The target is a histone from a Micrarchaeota archaeon.

Target sequence: MFDIDGFFRNAGAPRVTEDASRKLAEVLEDDAKDILTRARVYAKHAGRKGISKKDVVLAAKHVTPNH

Starting binder sequence: SDDDDDVPVENLREVLEAFGELGVPEASGEDRPLAERARRRLLDDLDDDDDDEDDERKLMKFAHFPTFTRRASSPDASPELRAAFRAFLEALAQ

Predicted starting complex, target first:
């Protein structure tokens, strides 16, 4: 099982400073949460109870392309 | 029911596969074969689990794949970010 926080802490990017690694992990976790939150909203708008493939595809296009 | 805190899915495997597919095409050059291996390894590990991990944790883990890939594939990505991404893929692929 992969954990992005544990990855950066233990073996991820040893030449990156601890502050930079911690910040990157926070950004990536926020991105993942945003995708899932948005996908959940899309499913609810369509009247579905659960997230489907189309919801995550659409959500990913809106969250991660942001600079 | 507590649907505000949950991230329910209609088909967990189908959603996880979608996250993997989003990440592989975004990876380019030398990273694409490694990203493909990482995607397949993630899905194989999911099938071998005894359901110790809940669905929300699995969703968060797989969602890192497209998000990290997109940031590392950006024209603005630093060499350090690209190196971190490659190490991430290597860790996922074994």
């Amino acid at each position: 099982m992969f954990d992005i926080d544990g990855f950066f802490r233990n073996a991820g990017a040893p030449r990156v400073t601890e502050d930079a690694s911690r910040k990157l992990a926070e950004v990536l976790e926020d991105d993942a949460k945003d995708i899932l939150t948005r996908a959940r909203v899309y499913a609810k708008h369509a009247g579905r109870k659960g997230i489907s493939k189309k919801d995550v595809v659409l959500a990913a296009k809106h969250v991660t392309p942001n600079h | 029911s507590d649907d505000d805190d949950d991230v329910p899915v209609e088909n967990l495997r189908e959603v996880l596969e979608a996250f993997g597919e989003l990440g592989v095409p975004e990876a380019s050059g030398e990273d694409r074969p490694l990203a493909e291996r990482a995607r397949r390894r993630l899905l194989d590990d999911l099938d071998d689990d005894d359901d110790d991990e809940d669905d929300e944790r699995k969703l968060m883990k797989f969602a890192h794949f497209p998000t990290f890939t997109r940031r590392a594939s950006s024209p603005d990505a630093s060499p350090e970010l690209r190196a971190a991404f490659r190490a991430f893929l290597e860790a996922l692929a074994q």

All structures here are computed, and every statement about binding is a prediction drawn from a modeled interface rather than a measurement.

## Mutant 1: positions 64 and 71

With His64 to Leu and Arg71 to Leu, the binder's predicted affinity is lower than that of the parent, here the starting design. Both residues sit in the binder's helix 3. In the parent, His64 rests against target Ile4 and Leu28, while Arg71 lies on target Val27 and forms a salt bridge with Asp31. The mutant cannot be placed reliably on the target. Leucine cannot pair with Asp31, which may matter, but the two changes are not separated. Neither is kept.

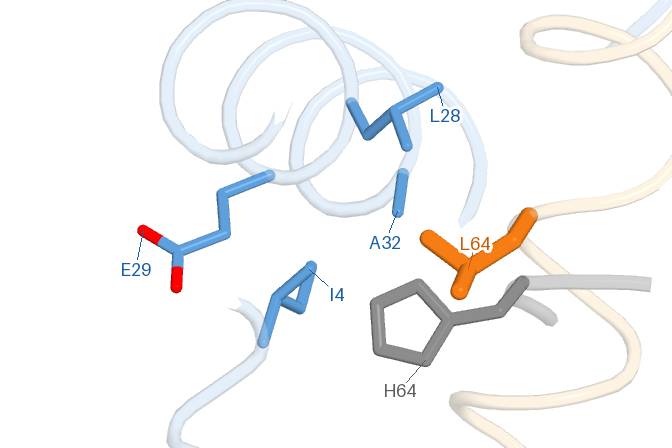
His64 to Leu beside target Ile4, Leu28, Glu29 and Ala32, with the old side chain gray, the new one orange and the target's residues blue. Only one of the repeated predictions is pictured each time, with dashes for its possible hydrogen bonds; the discussion ignores those that don't recur across predictions.

## Mutant 2: position 63

Ala63 to Gly is expected to make the binder a looser partner than the parent. The alanine methyl group in helix 3 meets target Ala32, and without it the model finds no dependable binding mode. Glycine probably both empties a snug contact and makes the helix less stable. Ala63 stays.

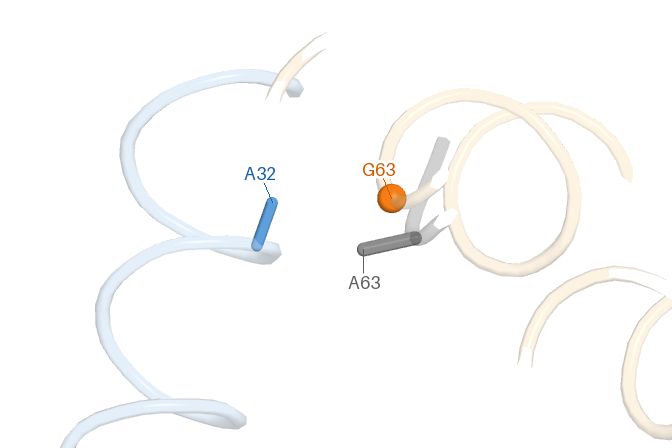
Ala63 to Gly, shown with target Ala32.

## Mutant 3: position 18

For Ala18 to Val, computed affinity about matches the parent's. In helix 1, alanine touches target Lys53, and valine also reaches Val56. Elsewhere, binder Glu56 gains a salt bridge with target Arg40, and binder Val9 replaces Val7 against target Ile51. The site seems to have room for a slightly larger group without rewarding it, and the parent is retained.

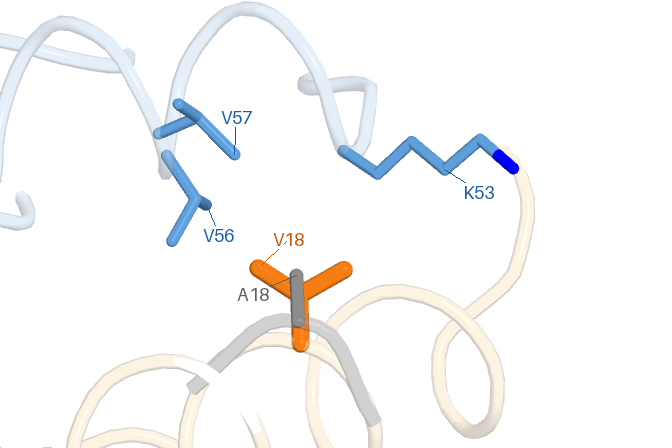
Ala18 to Val near target Lys53, Val56 and Val57.

## Mutant 4: position 15

The Val15 to Tyr mutant has a far lower predicted affinity than the parent. Val15, in helix 1, fits against target Ile51, Ser52 and Val56. With tyrosine, the binder's position on the target becomes uncertain. A site that suits a compact, branched side chain likely has no room for a long aromatic one. The change is dropped.

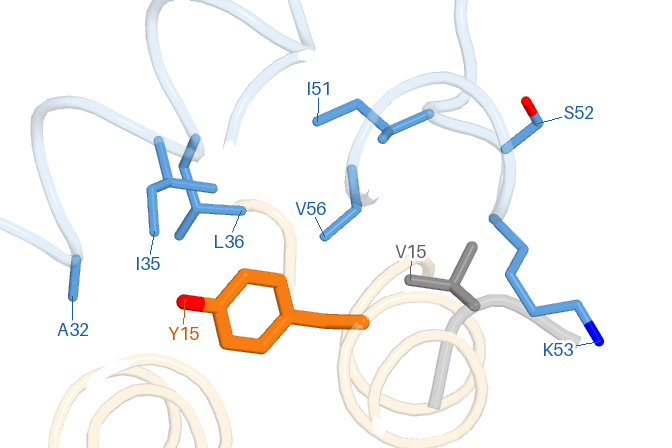
Val15 to Tyr among target Leu36, Ile51, Ser52, Lys53 and Val56.

## Mutant 5: position 7

If Val7 to Thr is introduced, the target is predicted to find an essentially unchanged partner. This residue of the binder's N-terminal loop leaves the hydrophobic target residues Leu36 and Ile51 and lies against Arg40 instead. Binder Val9 and Glu10 now pack against Ile51, so the loop appears flexible enough to compensate. The parent stands.

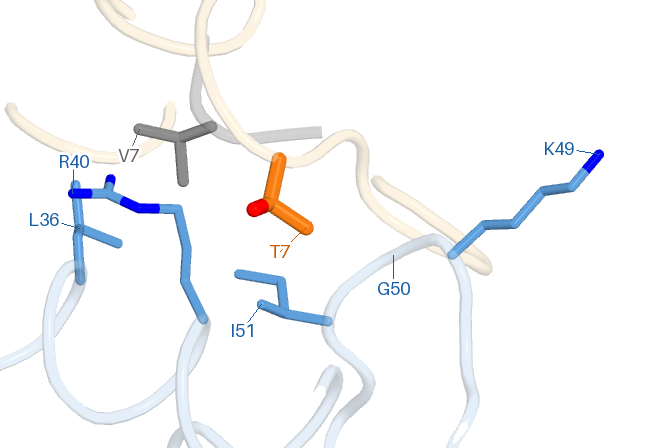
Val7 to Thr with target Leu36, Arg40 and Ile51.

## Mutant 6: positions 4 and 8

Asp4 to Gln together with Pro8 to Gly gives a modeled affinity close to the parent's. Position 4 loses its backbone hydrogen bond to target Arg40, although binder Glu56 gains a salt bridge with that arginine. Gly8 keeps the proline's main-chain hydrogen bond with target Ile51 and adds one with Lys49, as an amide hydrogen that proline lacks could allow. Gains and losses may cancel, and neither change is carried forward.

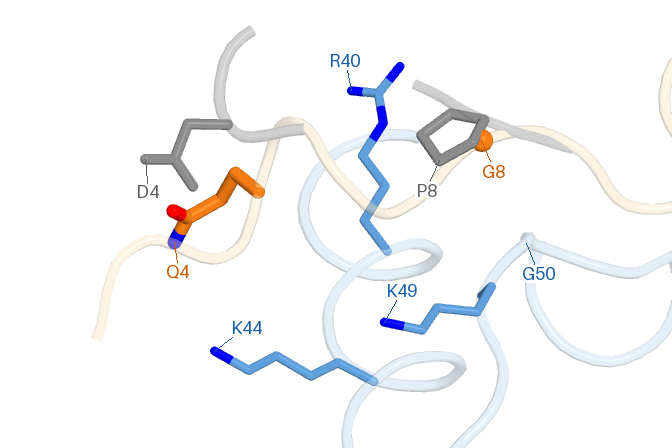
Pro8 to Gly and Asp4 to Gln, with target Arg40, Lys44, Lys49 and Gly50.

## Mutant 7: position 15

Val15 to Phe lowers the predicted affinity relative to the parent. As with tyrosine, no trustworthy arrangement replaces the fit of valine against target Ile51, Ser52 and Val56. Phenylalanine has no hydroxyl, so ring bulk is the likely shared problem, and tyrosine's extra polar tip may explain its larger penalty. Val15 is retained.

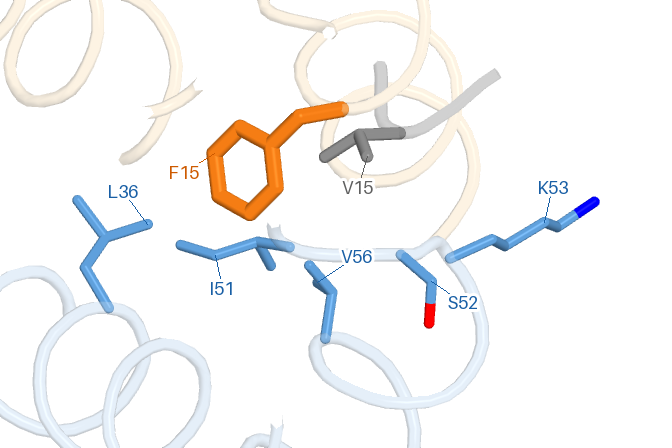
Val15 to Phe among target Leu36, Ile51, Ser52, Lys53 and Val56.

## Mutant 8: positions 8 and 66

Pro8 to Glu with Pro66 to Tyr is expected to yield a tighter partner than the parent. Glu8 preserves the main-chain hydrogen bond with target Ile51. In helix 3, Pro66 only grazes target Thr64, whereas Tyr66 hydrogen-bonds to it and packs against Ile35 and Ala60. Binder His64 also gains a hydrogen bond to target Glu29, while Phe88 leaves target Ile4.

The new contacts point to tyrosine, which offers a nonpolar ring and a polar tip, and removing a proline may also steady the helix. Neither change is tested alone, however, so the credit belongs to the pair. This mutant becomes the parent.

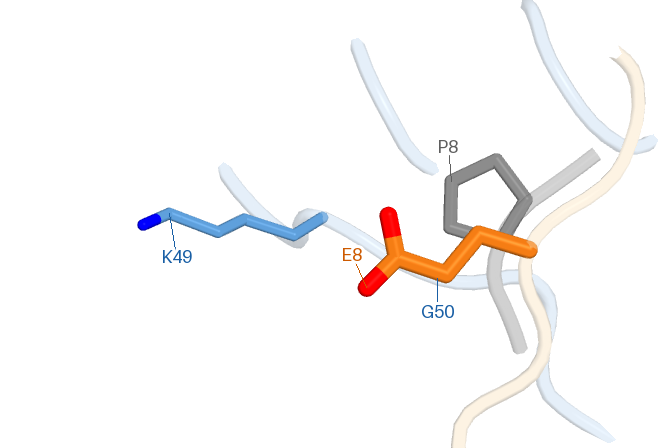
Pro8 to Glu beside target Lys49 and Gly50.

## Mutant 9: position 14

For Glu14 to Arg, computed affinity falls far below that of the new parent. Glu14, in helix 1, lies against target Lys53, and the mutant has no well-defined position on the target. The change puts a positive charge next to that lysine, on a stretch of the target that also carries Arg48, Lys49 and Lys54. Repulsion is a plausible cause, and Glu14 stays.

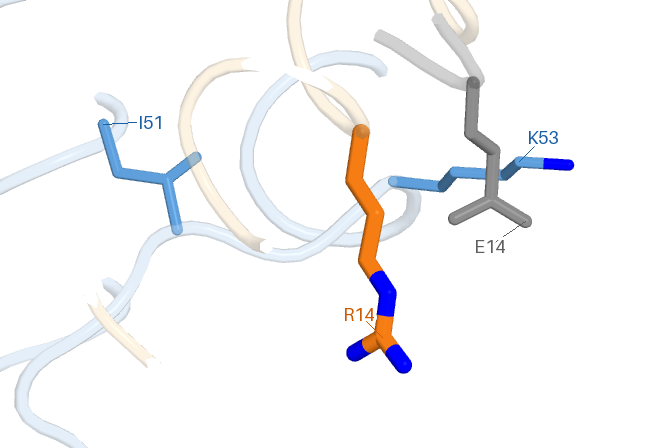
Glu14 to Arg near target Ile51 and Lys53.

## Mutant 10: position 6

The predicted affinity of the Asp6 to Trp mutant is about the same as the parent's. Both side chains merely brush target Arg40 from the N-terminal loop, and hydrogen bonds shift elsewhere to no net effect. A large hydrophobic group seems to add little where it has no surface to bury against. The parent is unchanged.

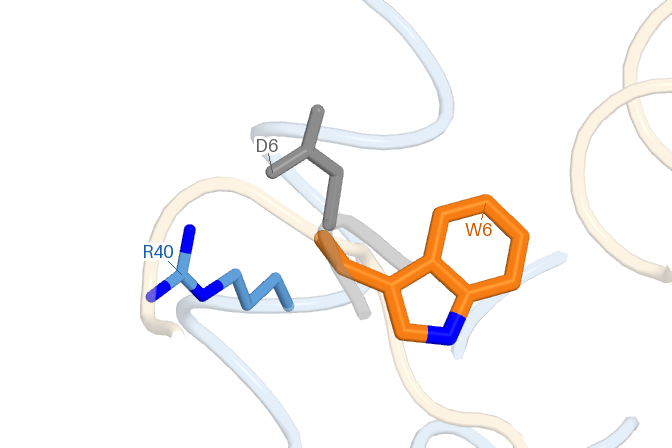
Asp6 to Trp, shown with target Arg40.

## Mutant 11: position 21

With Glu21 to Asp, the binder is modeled as an equally good partner. Glu21, in helix 1, forms a salt bridge with target Lys53, which the shorter aspartate hardly reaches. The direct bridge therefore seems dispensable, at least while a negative charge remains nearby. The change is not adopted.

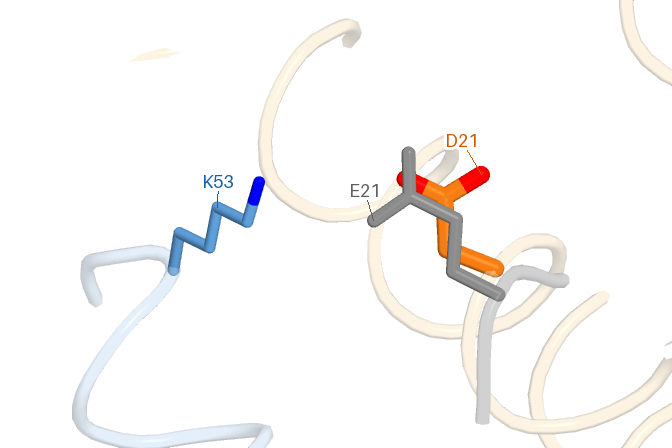
Glu21 to Asp opposite target Lys53.

## Mutant 12: positions 27 and 64

Ala27 to Val combined with His64 to Ala leaves computed affinity near the parent's. Loop position 27 makes no lasting target contact in either form. Ala64 gives up the histidine's packing on target Ile4, Leu28 and Glu29 and its hydrogen bond to Glu29, making only faint contact with Ile4 and Ala32. The contacts do not explain why this costs so little, but histidine appears not to be essential. Neither change is kept.

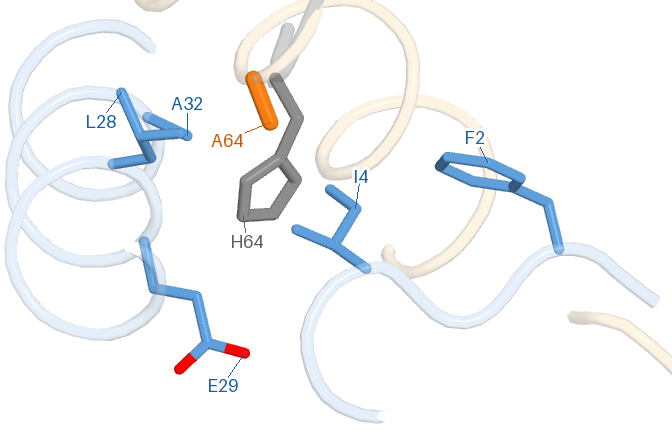
His64 to Ala among target Phe2, Ile4, Leu28, Glu29 and Ala32.

## Mutant 13: positions 6 and 71

The mutant carrying Asp6 to Tyr and Arg71 to Asn has roughly the parent's predicted affinity. Tyr6 makes a backbone hydrogen bond to target Arg40. Asn71 trades the salt bridge with target Asp31 for a hydrogen bond, and packs on Leu28 instead of Val27. A neutral polar partner may thus be enough for Asp31, a role that the leucine in mutant 1 cannot fill. Both results involve a second change, so this reading is tentative. The parent stands.

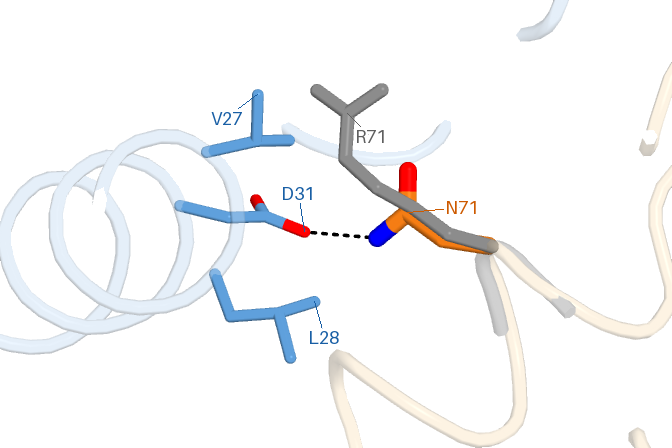
Arg71 to Asn with target Val27, Leu28 and Asp31.

## Mutant 14: positions 10 and 70

Glu10 to Arg with Arg70 to Lys is predicted to give a looser partner than the parent. Arg10 keeps the loop's contact with target Gly50 and its main-chain hydrogen bond with Ile51, but brings a positive charge close to target Arg48. Lys70, in helix 3, still lies on target Thr64, though its hydrogen bond moves from that residue to Asn66. Repulsion would agree with the result at position 14, but a cost from Lys70 cannot be excluded. Both changes are dropped.

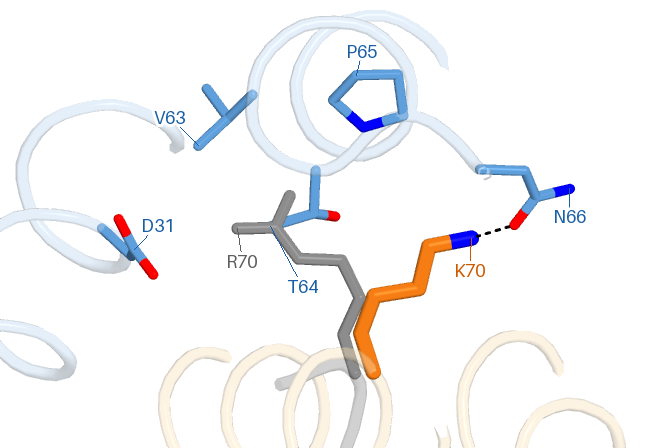
Arg70 to Lys near target Asp31, Thr64, Pro65 and Asn66.

## Mutant 15: position 67

For Thr67 to Val, modeled affinity rises above the parent's. Threonine in helix 3 touches target Asp31, and valine keeps that contact while also packing on Leu28. The two side chains have nearly the same shape, with a methyl replacing the hydroxyl. The gain probably comes from a better match to the nonpolar leucine, which binder His64 and Phe68 also contact. This mutant becomes the parent.

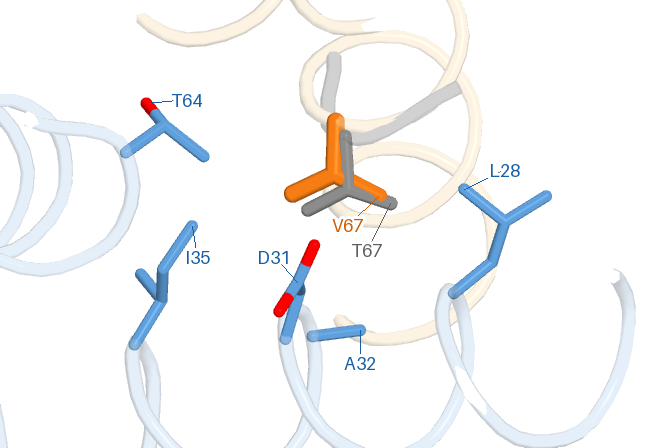
Thr67 to Val among target Leu28, Asp31, Ala32 and Ile35.

## Mutant 16: position 84

The Ala84 to Leu mutant has a higher predicted affinity than its parent. From helix 4, alanine falls just short of packing on target Phe7, Ala13, Val16 and Leu24. Leucine settles against Phe7 and Arg15, and binder Ala87 now meets Arg15 too. The longer side chain likely fills spare space between the aromatic ring and the arginine's aliphatic stem. The change is carried forward into the parent.

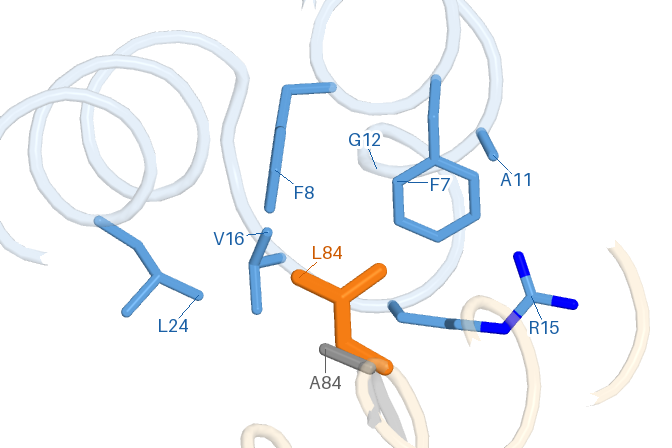
Ala84 to Leu with target Phe7, Phe8, Arg15, Val16 and Leu24.

## Mutant 17: positions 63 and 80

With Ala63 to Val and Glu80 to Asp, the target is expected to find a far looser partner than the parent. Val63 reaches target Leu36 as well as Ala32, and Asp80, in helix 4, packs on target Val16, which glutamate only skims. Among other shifts, binder Val15 loses target Ile51 and binder Met60 loses target Lys33. Valine may wedge the closely apposed helices apart. Together with the glycine result, this suggests that alanine is the size that fits, although Asp80 could share the cost. Neither change is kept.

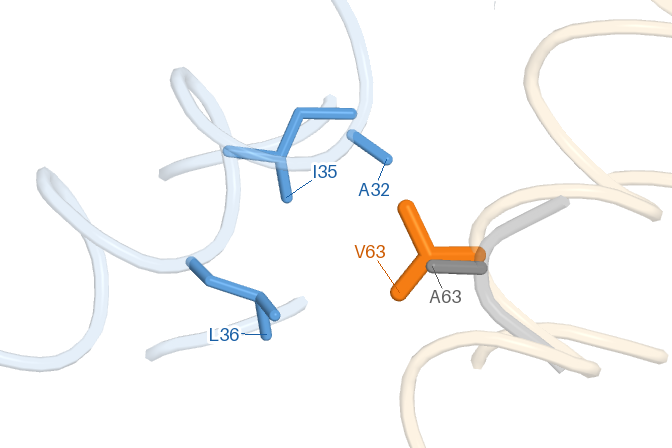
Ala63 to Val against target Ala32, Ile35 and Leu36.

## Mutant 18: position 88

Phe88 to Tyr decreases computed affinity relative to the parent. The helix 4 ring stays on target Phe2 and Phe7 and adds Ile4, which binder Phe68 also reaches. Meanwhile, binder Glu53, Lys61 and His64 lose target Met1, Ile4 and Leu28, respectively. A hydroxyl is probably costly to bury in this hydrophobic cluster and may disturb the packing around it. Phe88 is retained.

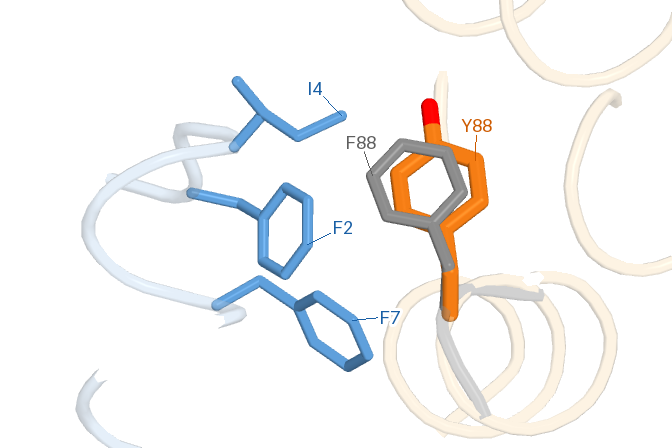
Phe88 to Tyr among target Phe2, Ile4 and Phe7.

## The final design and the target's preferences

The best design overall is mutant 16, which carries Pro8 to Glu, Pro66 to Tyr, Thr67 to Val and Ala84 to Leu. Its interface is modeled with confidence, and its predicted binding is far stronger than that of the starting design.

Final binder sequence: SDDDDDVEVENLREVLEAFGELGVPEASGEDRPLAERARRRLLDDLDDDDDDEDDERKLMKFAHFYVFTRRASSPDASPELRALFRAFLEALAQ

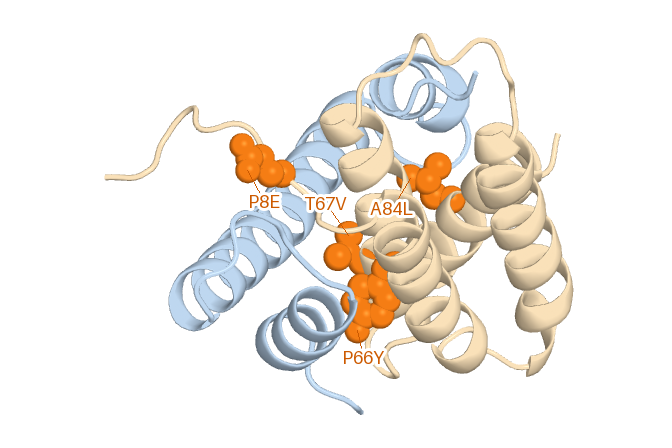
The final complex, with the target pale blue, the binder pale orange and the side chains that differ from the start as orange spheres.

The predictions favor closely fitted nonpolar side chains along the target's hydrophobic surface. In binder helix 3, these are alanine at 63 against target Ala32 and valine at 67 against target Leu28. Tyrosine at 66, introduced alongside Glu8, covers target Ile35 and Ala60 and hydrogen-bonds to Thr64. In helix 4, leucine at 84 and phenylalanine at 88 suit the patch around target Phe7. In helix 1, compact valine at 15 suits the site by target Ile51. Binder Phe19, Met60 and Phe68 also pack broadly, although no mutant tests them.

Among polar features, the predictions favor acidic residues at binder positions 14 and probably 10, facing target Lys53 and Arg48, and possibly a hydrogen-bond donor at 71 for target Asp31. The binder's loop holds target Ile51 through the main chain at positions 8 and 10, and its side chains at 6 and 7 show little effect in the changes tried.

The predictions disfavor aromatic rings at binder position 15, glycine and probably valine at 63, a hydroxyl on the ring at 88, and positive charge facing the target's basic stretch from Arg48 to Lys53.